Mutating a nanobody against a Lactococcus NUMOD-like domain protein

We began at a tyrosine near the end of the target chain, on a helix where several of the binder's side chains gathered. The target was a DNA endonuclease I-HmuI-like NUMOD-like domain-containing protein from Lactococcus, possibly just one domain of it, and the binder was a 119-residue nanobody. Every structure and effect described here came from computational prediction, without measurement, and real binding may differ.

Target sequence: MAWSKESREKQSNRFLNPFKVIDYRGEVIAVYKNSVQAEKDGFQSNAIRQVLNGRAKSHKGFTFERISVDEYLEYIGEE

Starting nanobody: EVQLLESGGGLVQPGGSLRLSCAASGRTFGIIKMAWFRQAPGKERELVSEIKRSGSTNYADSVKGRFTISRDNSKNTLYLQMNSLKPEDTAVYYCNALRRVGDSVFLYWGQGTLVTVSS

Predicted structure:
């Protein structure tokens, strides 16, 4: 089995769960590939998930919205 | 972080011209795109024009041929030349910058500058 190529592509696709971070004024201030990336900036993955799923109103004063992979790719560098 | 400061808004008659400026300061190295947005009363904020680090530009259909976006990299300043202004161009104009860090993008917004086109 060709572990390195196919496994890396599948792993990469599973990490694409992009979302916007929206502040109290309704302005988008960040776009993350996934919640693990957001943890580097002090967010908590479980709290982000609770807001995204509608179980919480906000996390650290922010709201979050899921976006498509295409929209995420457009944000990070066009196409 | 990145701070954006708009200037150049004001009151102008239909058919007139204005030039907006947006000075960027702070961590500007990773900026991959800058843009002008506008928001008219009772409407959602809409993209007016954008310019990528490559120099590639894009314009909303409603402003094509009348507005020109440009950037002076030596001054970290974004411009919007607005010609043949119409009353429907009345809005608060916002500067926006997209800064990429690895797989993440951060968006920065200015406070806005008001453009009023009226007789």
């Amino acid at each position: 089995m060709a572990w390195s190529k196919e496994s890396r592509e599948k792993q990469s696709n599973r990490f694409l769960n992009p979302f916007k971070v929206i502040d109290y004024r309704g302005e988008v201030i960040a776009v993350y590939k996934n919640s693990v990336q957001a943890e580097k900036d002090g967010f908590q993955s479980n709290a982000i998930r609770q807001v995204l799923n509608g179980r919480a109103k906000s996390h650290k004063g922010f709201t979050f919205e899921r976006i498509s992979v295409d929209e995420y790719l457009e944000y990070i560098g066009e196409e | 972080e990145v701070q954006l400061l708009e200037s150049g808004g004001g009151l102008v008659q239909p058919g007139g011209s204005l030039r907006l400026s947006c000075a960027a300061s702070g961590r500007t190295f990773g900026i991959i795109k800058m843009a002008w947005f506008r928001q008219a009363p009772g409407k959602e904020r809409e993209l007016v024009s954008e310019i990528k680090r490559s120099g590639s530009t894009n314009y909303a259909d409603s402003v094509k041929g009348r507005f020109t976006i440009s950037r002076d990299n030596s001054k970290n300043t974004l411009y919007l030349q607005m010609n043949s202004l119409k009353p429907e161009d009345t809005a608060v104009y916002y500067c926006n910058a997209l800064r990429r860090v690895g797989d993440s993008v951060f968006l920065y917004w200015g406070q806005g500058t008001l453009v009023t086109v009226s007789s």

Residues are numbered sequentially along each chain, without an antibody numbering scheme. That tyrosine was the target's Y75. Nearby lay a target strand, I29 to Y32, and an acidic tail ending in E78 and E79. The nanobody's CDR3 loop ran along the strand, with V105 and L107 making backbone hydrogen bonds to it, while framework residues R45 and W109 met the target's E27. Every mutation was made in the nanobody, on the best design so far, which we will call the incumbent.

Trial 1. We started with R100N in CDR3. The arginine had rested against the target's I76 and hydrogen-bonded to its backbone. The prediction placed R100N far below the incumbent. Asparagine only grazed I76, and the hydrogen bond was gone. A short, neutral side chain probably lacked both the reach and the charge to suit this spot beside the acidic tail.

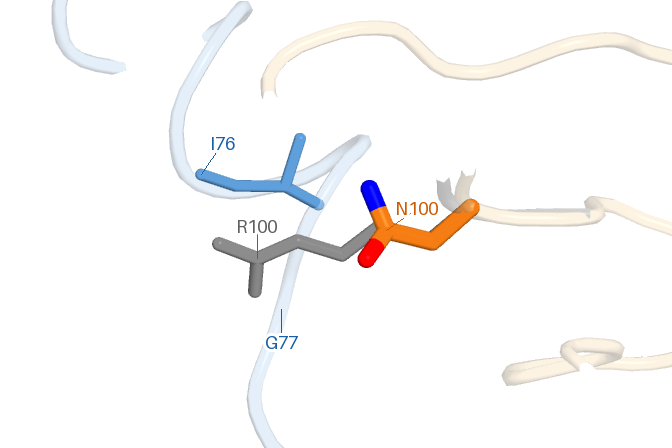
R100N beside target residues I76 and G77, with the old side chain in gray, the new one in orange and the target's residues in blue. Each close-up shows one of several predicted models, with close polar atoms joined by dashes; the description keeps to bonds found in a majority of the models.

Trial 2. F106N replaced a CDR3 phenylalanine that had lain against A30 and Y32 of the target strand. The variant complex was predicted to bind far less tightly than the incumbent. No reliable binding arrangement emerged, so there were no new contacts to read. Plausibly, a small amide could not cover the surface that the aromatic ring had covered.

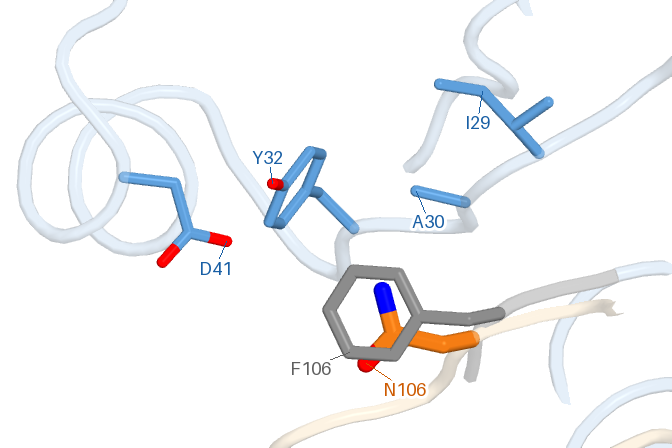
F106N with target residues I29, A30, Y32 and D41.

Trial 3. L98N changed a CDR3 leucine that had leaned on the target's Y75. Carrying L98N, the binder was expected to bind better, and it became the incumbent. The asparagine made only glancing contact with Y75, so the contacts did not explain the gain. One possibility was that a smaller, polar residue let the loop settle more comfortably.

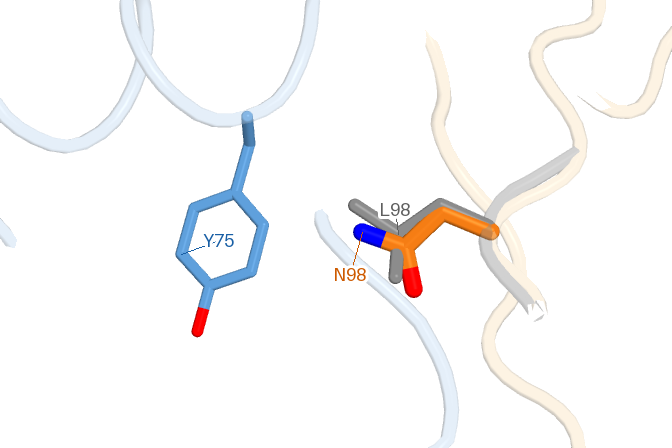
L98N next to the target's Y75.

Trial 4. Next came R100K. In the new incumbent, the arginine kept its contacts with the target's I76 and also formed a salt bridge with E78. The mutation was classed as roughly neutral for predicted affinity, and the incumbent stayed. Lysine gave up I76 but lay against E78 and kept the salt bridge, while the binder's I32 and R53 also picked up contacts with E78. A long, positively charged side chain seemed able to serve here in more than one way.

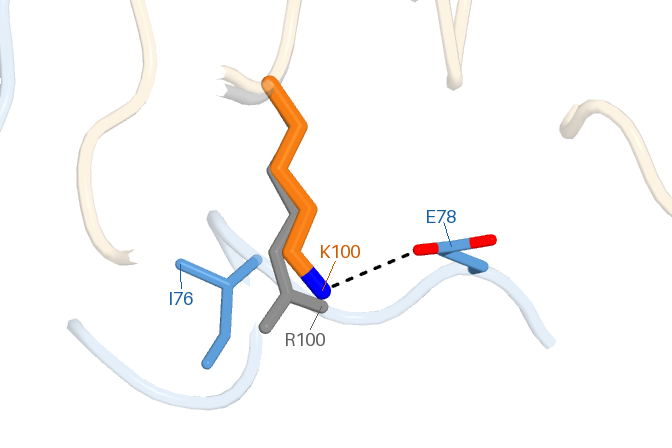
R100K with target residues I76 and E78.

Trial 5. This trial combined R100N with D103W. The arginine had engaged the target's I76 and E78, while the CDR3 aspartate had formed a salt bridge with the target's K33 and a backbone hydrogen bond with Y72. Engineered into the incumbent, the pair was predicted to loosen binding greatly. N100 hardly reached I76. W103 kept contact with K33 and the bond to Y72 but lost the salt bridge, and the binder's F106 gained contact with the target's D41. Since R100N had fared so poorly alone, it might have accounted for the loss, and the tryptophan's own effect remained unknown.

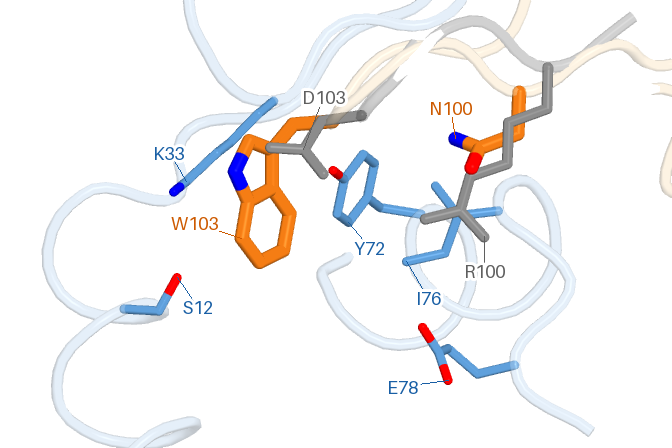
R100N and D103W with target residues S12, K33, Y72, I76 and E78.

Trial 6. S104G removed a CDR3 serine side chain that had sat against the target's Y32. Relative to the incumbent, S104G seemed in the model to disfavor complex formation. Glycine merely brushed the target's V31 and Q37. Elsewhere, the binder's I32 and R53 reached the target's E78, but its E50 came close to the like-charged E74. Losing the Y32 contact, along with glycine's extra backbone freedom, may have unsettled the loop.

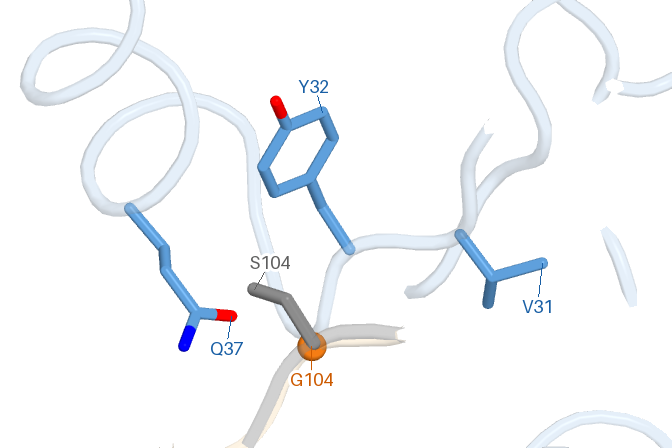
S104G with target residues V31, Y32 and Q37.

Trial 7. We moved to CDR2 for S54L, where the serine had only lightly touched the target's last residue, E79. The calculation put S54L below the incumbent. Yet leucine rested on E79 and made a backbone hydrogen bond to it. The binder's K52 and R53 also gained salt bridges with the target's E74 and E78, and its I32 met E78. These added contacts did not explain the loss, though a nonpolar side chain may have been a poor match for such a charged region.

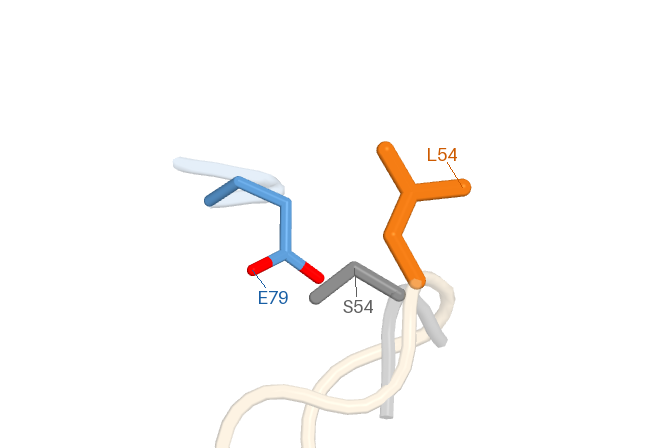
S54L beside the target's E79.

Trial 8. S104F put a large aromatic ring in place of the serine that had contacted the target's Y32. The complex with this variant was computed to be much weaker than the incumbent's. The model could not place the binder with confidence. The likely reason was crowding, since the neighboring V105 bonded directly to the target strand and a bulky group could have pushed the two backbones apart.

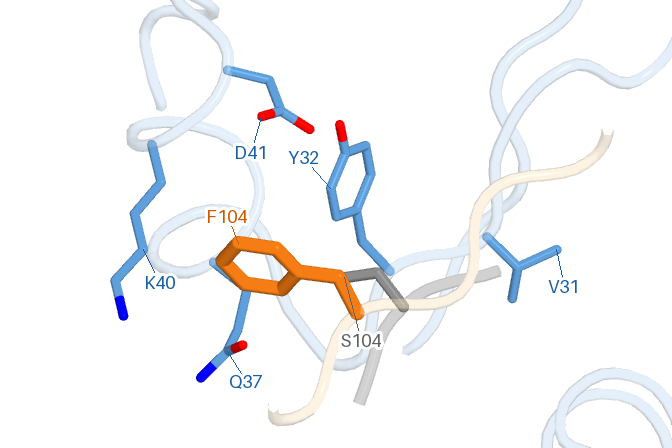
S104F with target residues V31, Y32, Q37, K40 and D41.

Trial 9. L107M changed a CDR3 leucine that had nestled among the target's V28, I29, A30 and Y75, its backbone hydrogen-bonded to that of I29. With methionine there, the binder was predicted to bind far worse. All of those contacts survived, and the target's V31 joined them, so the contacts offered no explanation. Perhaps branched leucine fitted the site more snugly than the more flexible methionine could.

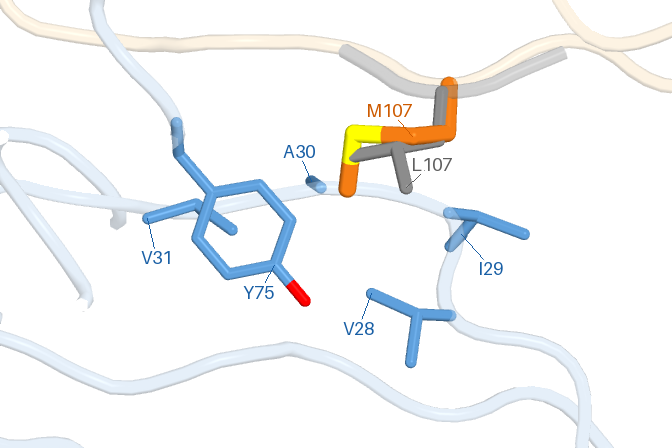
L107M among target residues V28, I29, A30, V31 and Y75.

Trial 10. V105R replaced a CDR3 valine whose backbone had paired with the target's V31 and whose side chain had pressed against Y75 and I76. The prediction classed this mutation as strongly affinity-reducing. No dependable model of the complex resulted. Valine favors an extended backbone and suits a compact hydrophobic patch, where a long, charged arginine was probably hard to accommodate.

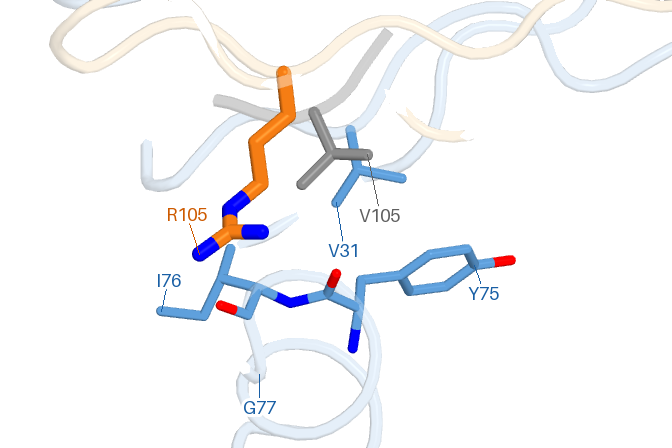
V105R, with the variant superimposed on the incumbent's pose, near target residues V31, Y75, I76 and G77.

Trial 11. S54A took the hydroxyl off the CDR2 serine that had skimmed the target's E79. Introduced into the incumbent, it was expected to weaken binding sharply. The nanobody adopted a different pose, with A54 against the target's G42 and F43. The serine's faint contact could not account for so large a change. Both replacements tried here were nonpolar, so the hydroxyl may have helped to shape CDR2 or keep it solvated.

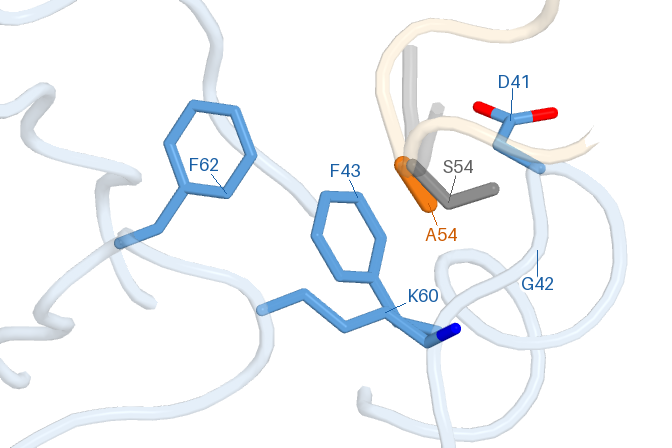
S54A, with the incumbent superimposed on the variant's pose, near target residues D41, G42, F43, K60 and F62.

Trial 12. S104D and F106V came together. The serine had touched the target's Y32, and the phenylalanine had covered A30 and Y32. Compared with the incumbent, the pair appeared in the prediction to disfavor complex formation strongly. The binder's placement was too uncertain to assign contacts. A negative charge near the target's D41 could have hurt, as could the loss of the ring, but this trial could not separate them.

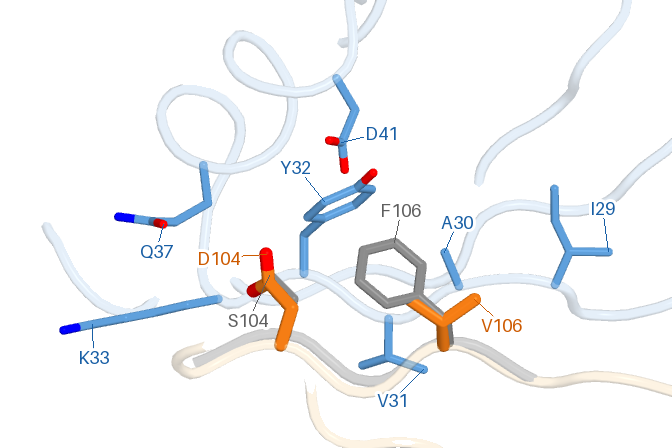
S104D and F106V, with the variant superimposed on the incumbent's pose, near target residues I29, A30, V31, Y32, K33, Q37 and D41.

Trial 13. R100I returned to the arginine that had contacted the target's I76, bonded to its backbone and paired with E78. Computed binding for R100I fell below the incumbent's. Isoleucine still lay against I76 but made neither polar interaction, and the binder's E50 drew near the target's like-charged E74. Taken with the other variants here, this suggested that nonpolar contact supplied part of what the site needed, and that a long, positive side chain supplied more.

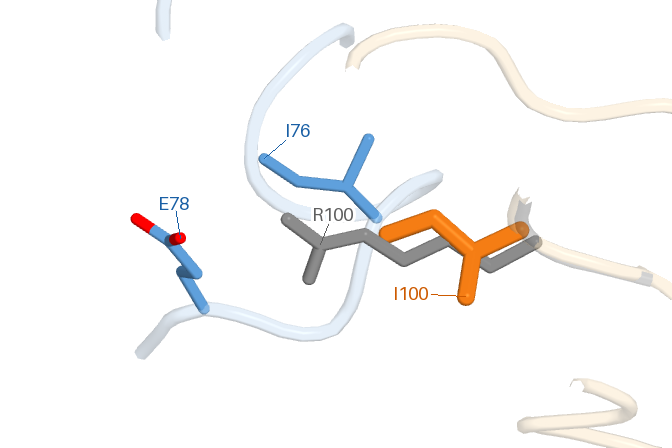
R100I with target residues I76 and E78.

Trial 14. D103F replaced the aspartate that had formed a salt bridge with the target's K33 and a backbone hydrogen bond with Y72. The variant complex was predicted to bind about as tightly as the incumbent, which was retained. Phenylalanine lay against K33 and preserved the bond to Y72. Apparently the salt bridge was dispensable, perhaps because a ring resting along the lysine's hydrocarbon chain made up for it.

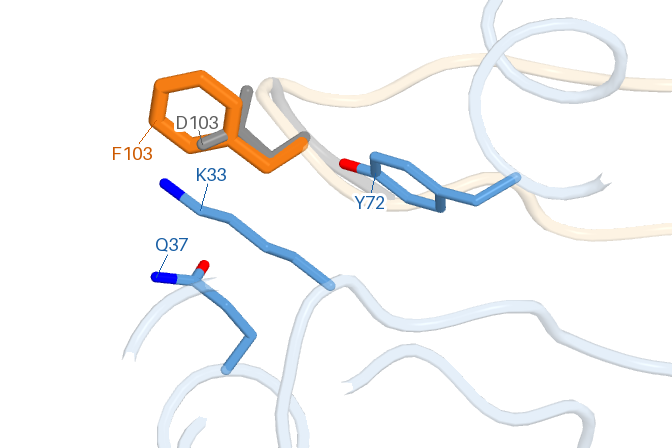
D103F with target residues K33, Q37 and Y72.

Trial 15. S104T added a methyl group to the serine beside the target's Y32. Carrying S104T, the binder was modelled as binding better, and it took over as the incumbent. Threonine contacted Y32 just as serine had, with no new partner to explain the gain. Its branched side chain may have steadied the extended loop while keeping the hydroxyl and staying compact, which would also fit the results with glycine and phenylalanine.

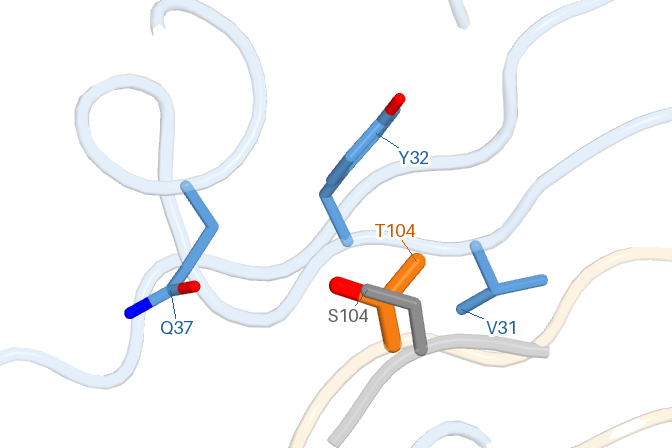
S104T with target residues V31, Y32 and Q37.

Trial 16. This trial paired F29D in CDR1 with F106Y in CDR3. The binder's F29 had made no lasting contact with the target, and F106 had rested on the target's A30 in this incumbent. The pair was classed as enhancing predicted affinity and was carried forward. D29 likewise had no lasting partner. Y106 lay against the target's D41 and hydrogen-bonded to it, while the binder's T104 gained both contact and a hydrogen bond with the target's K40. Tyrosine's hydroxyl offered a plausible route to that helix, but neither mutation was tested alone, so neither could be given the credit.

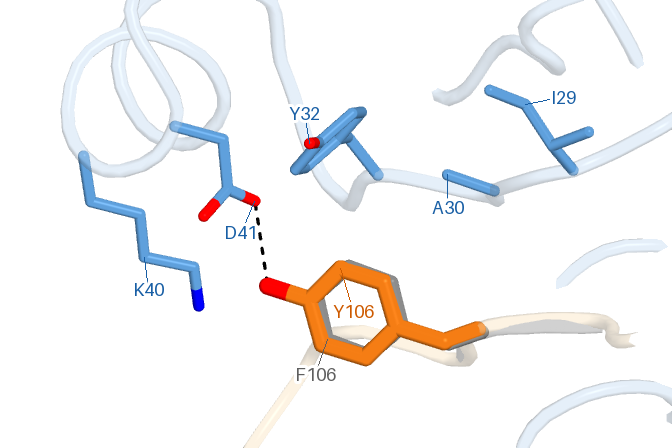
F106Y with target residues I29, A30, Y32, K40 and D41.

That last variant was the best overall. It carried F29D, L98N, S104T and F106Y, had a confidently modelled interface, and was predicted to bind far better than the starting nanobody.

Final nanobody: EVQLLESGGGLVQPGGSLRLSCAASGRTDGIIKMAWFRQAPGKERELVSEIKRSGSTNYADSVKGRFTISRDNSKNTLYLQMNSLKPEDTAVYYCNANRRVGDTVYLYWGQGTLVTVSS

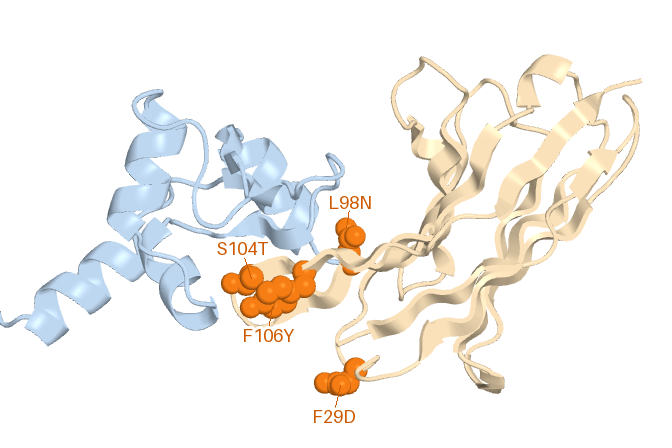
The whole final complex, with the target in pale blue, the binder in pale orange and the side chains that differ from the start as orange spheres.

So what did this target want? Above all, the predictions favored a CDR3 lying along its strand, with the binder's V105 and L107 pairing backbones with the target's V31 and I29 and setting branched, hydrophobic side chains against Y75. They favored compact threonine at binder position 104, beside the target's Y32 and K40, and an aromatic ring at 106, where tyrosine reached D41 in the best design. Position 100 called for arginine or lysine, facing the target's I76 and E78. Position 103 accepted aspartate or phenylalanine, and asparagine was preferred to leucine at 98. At the edges, the binder's R53 and S54 met the target's E79 in the final model, and its R45 and W109, never varied, stayed against E27.

The predictions argued against uncharged replacements at binder position 100, glycine or a bulky ring at 104, arginine at 105, asparagine at 106, methionine at 107 and nonpolar residues at 54. They also cautioned against judging a design by added contacts, since some variants gained partners and still lost predicted affinity.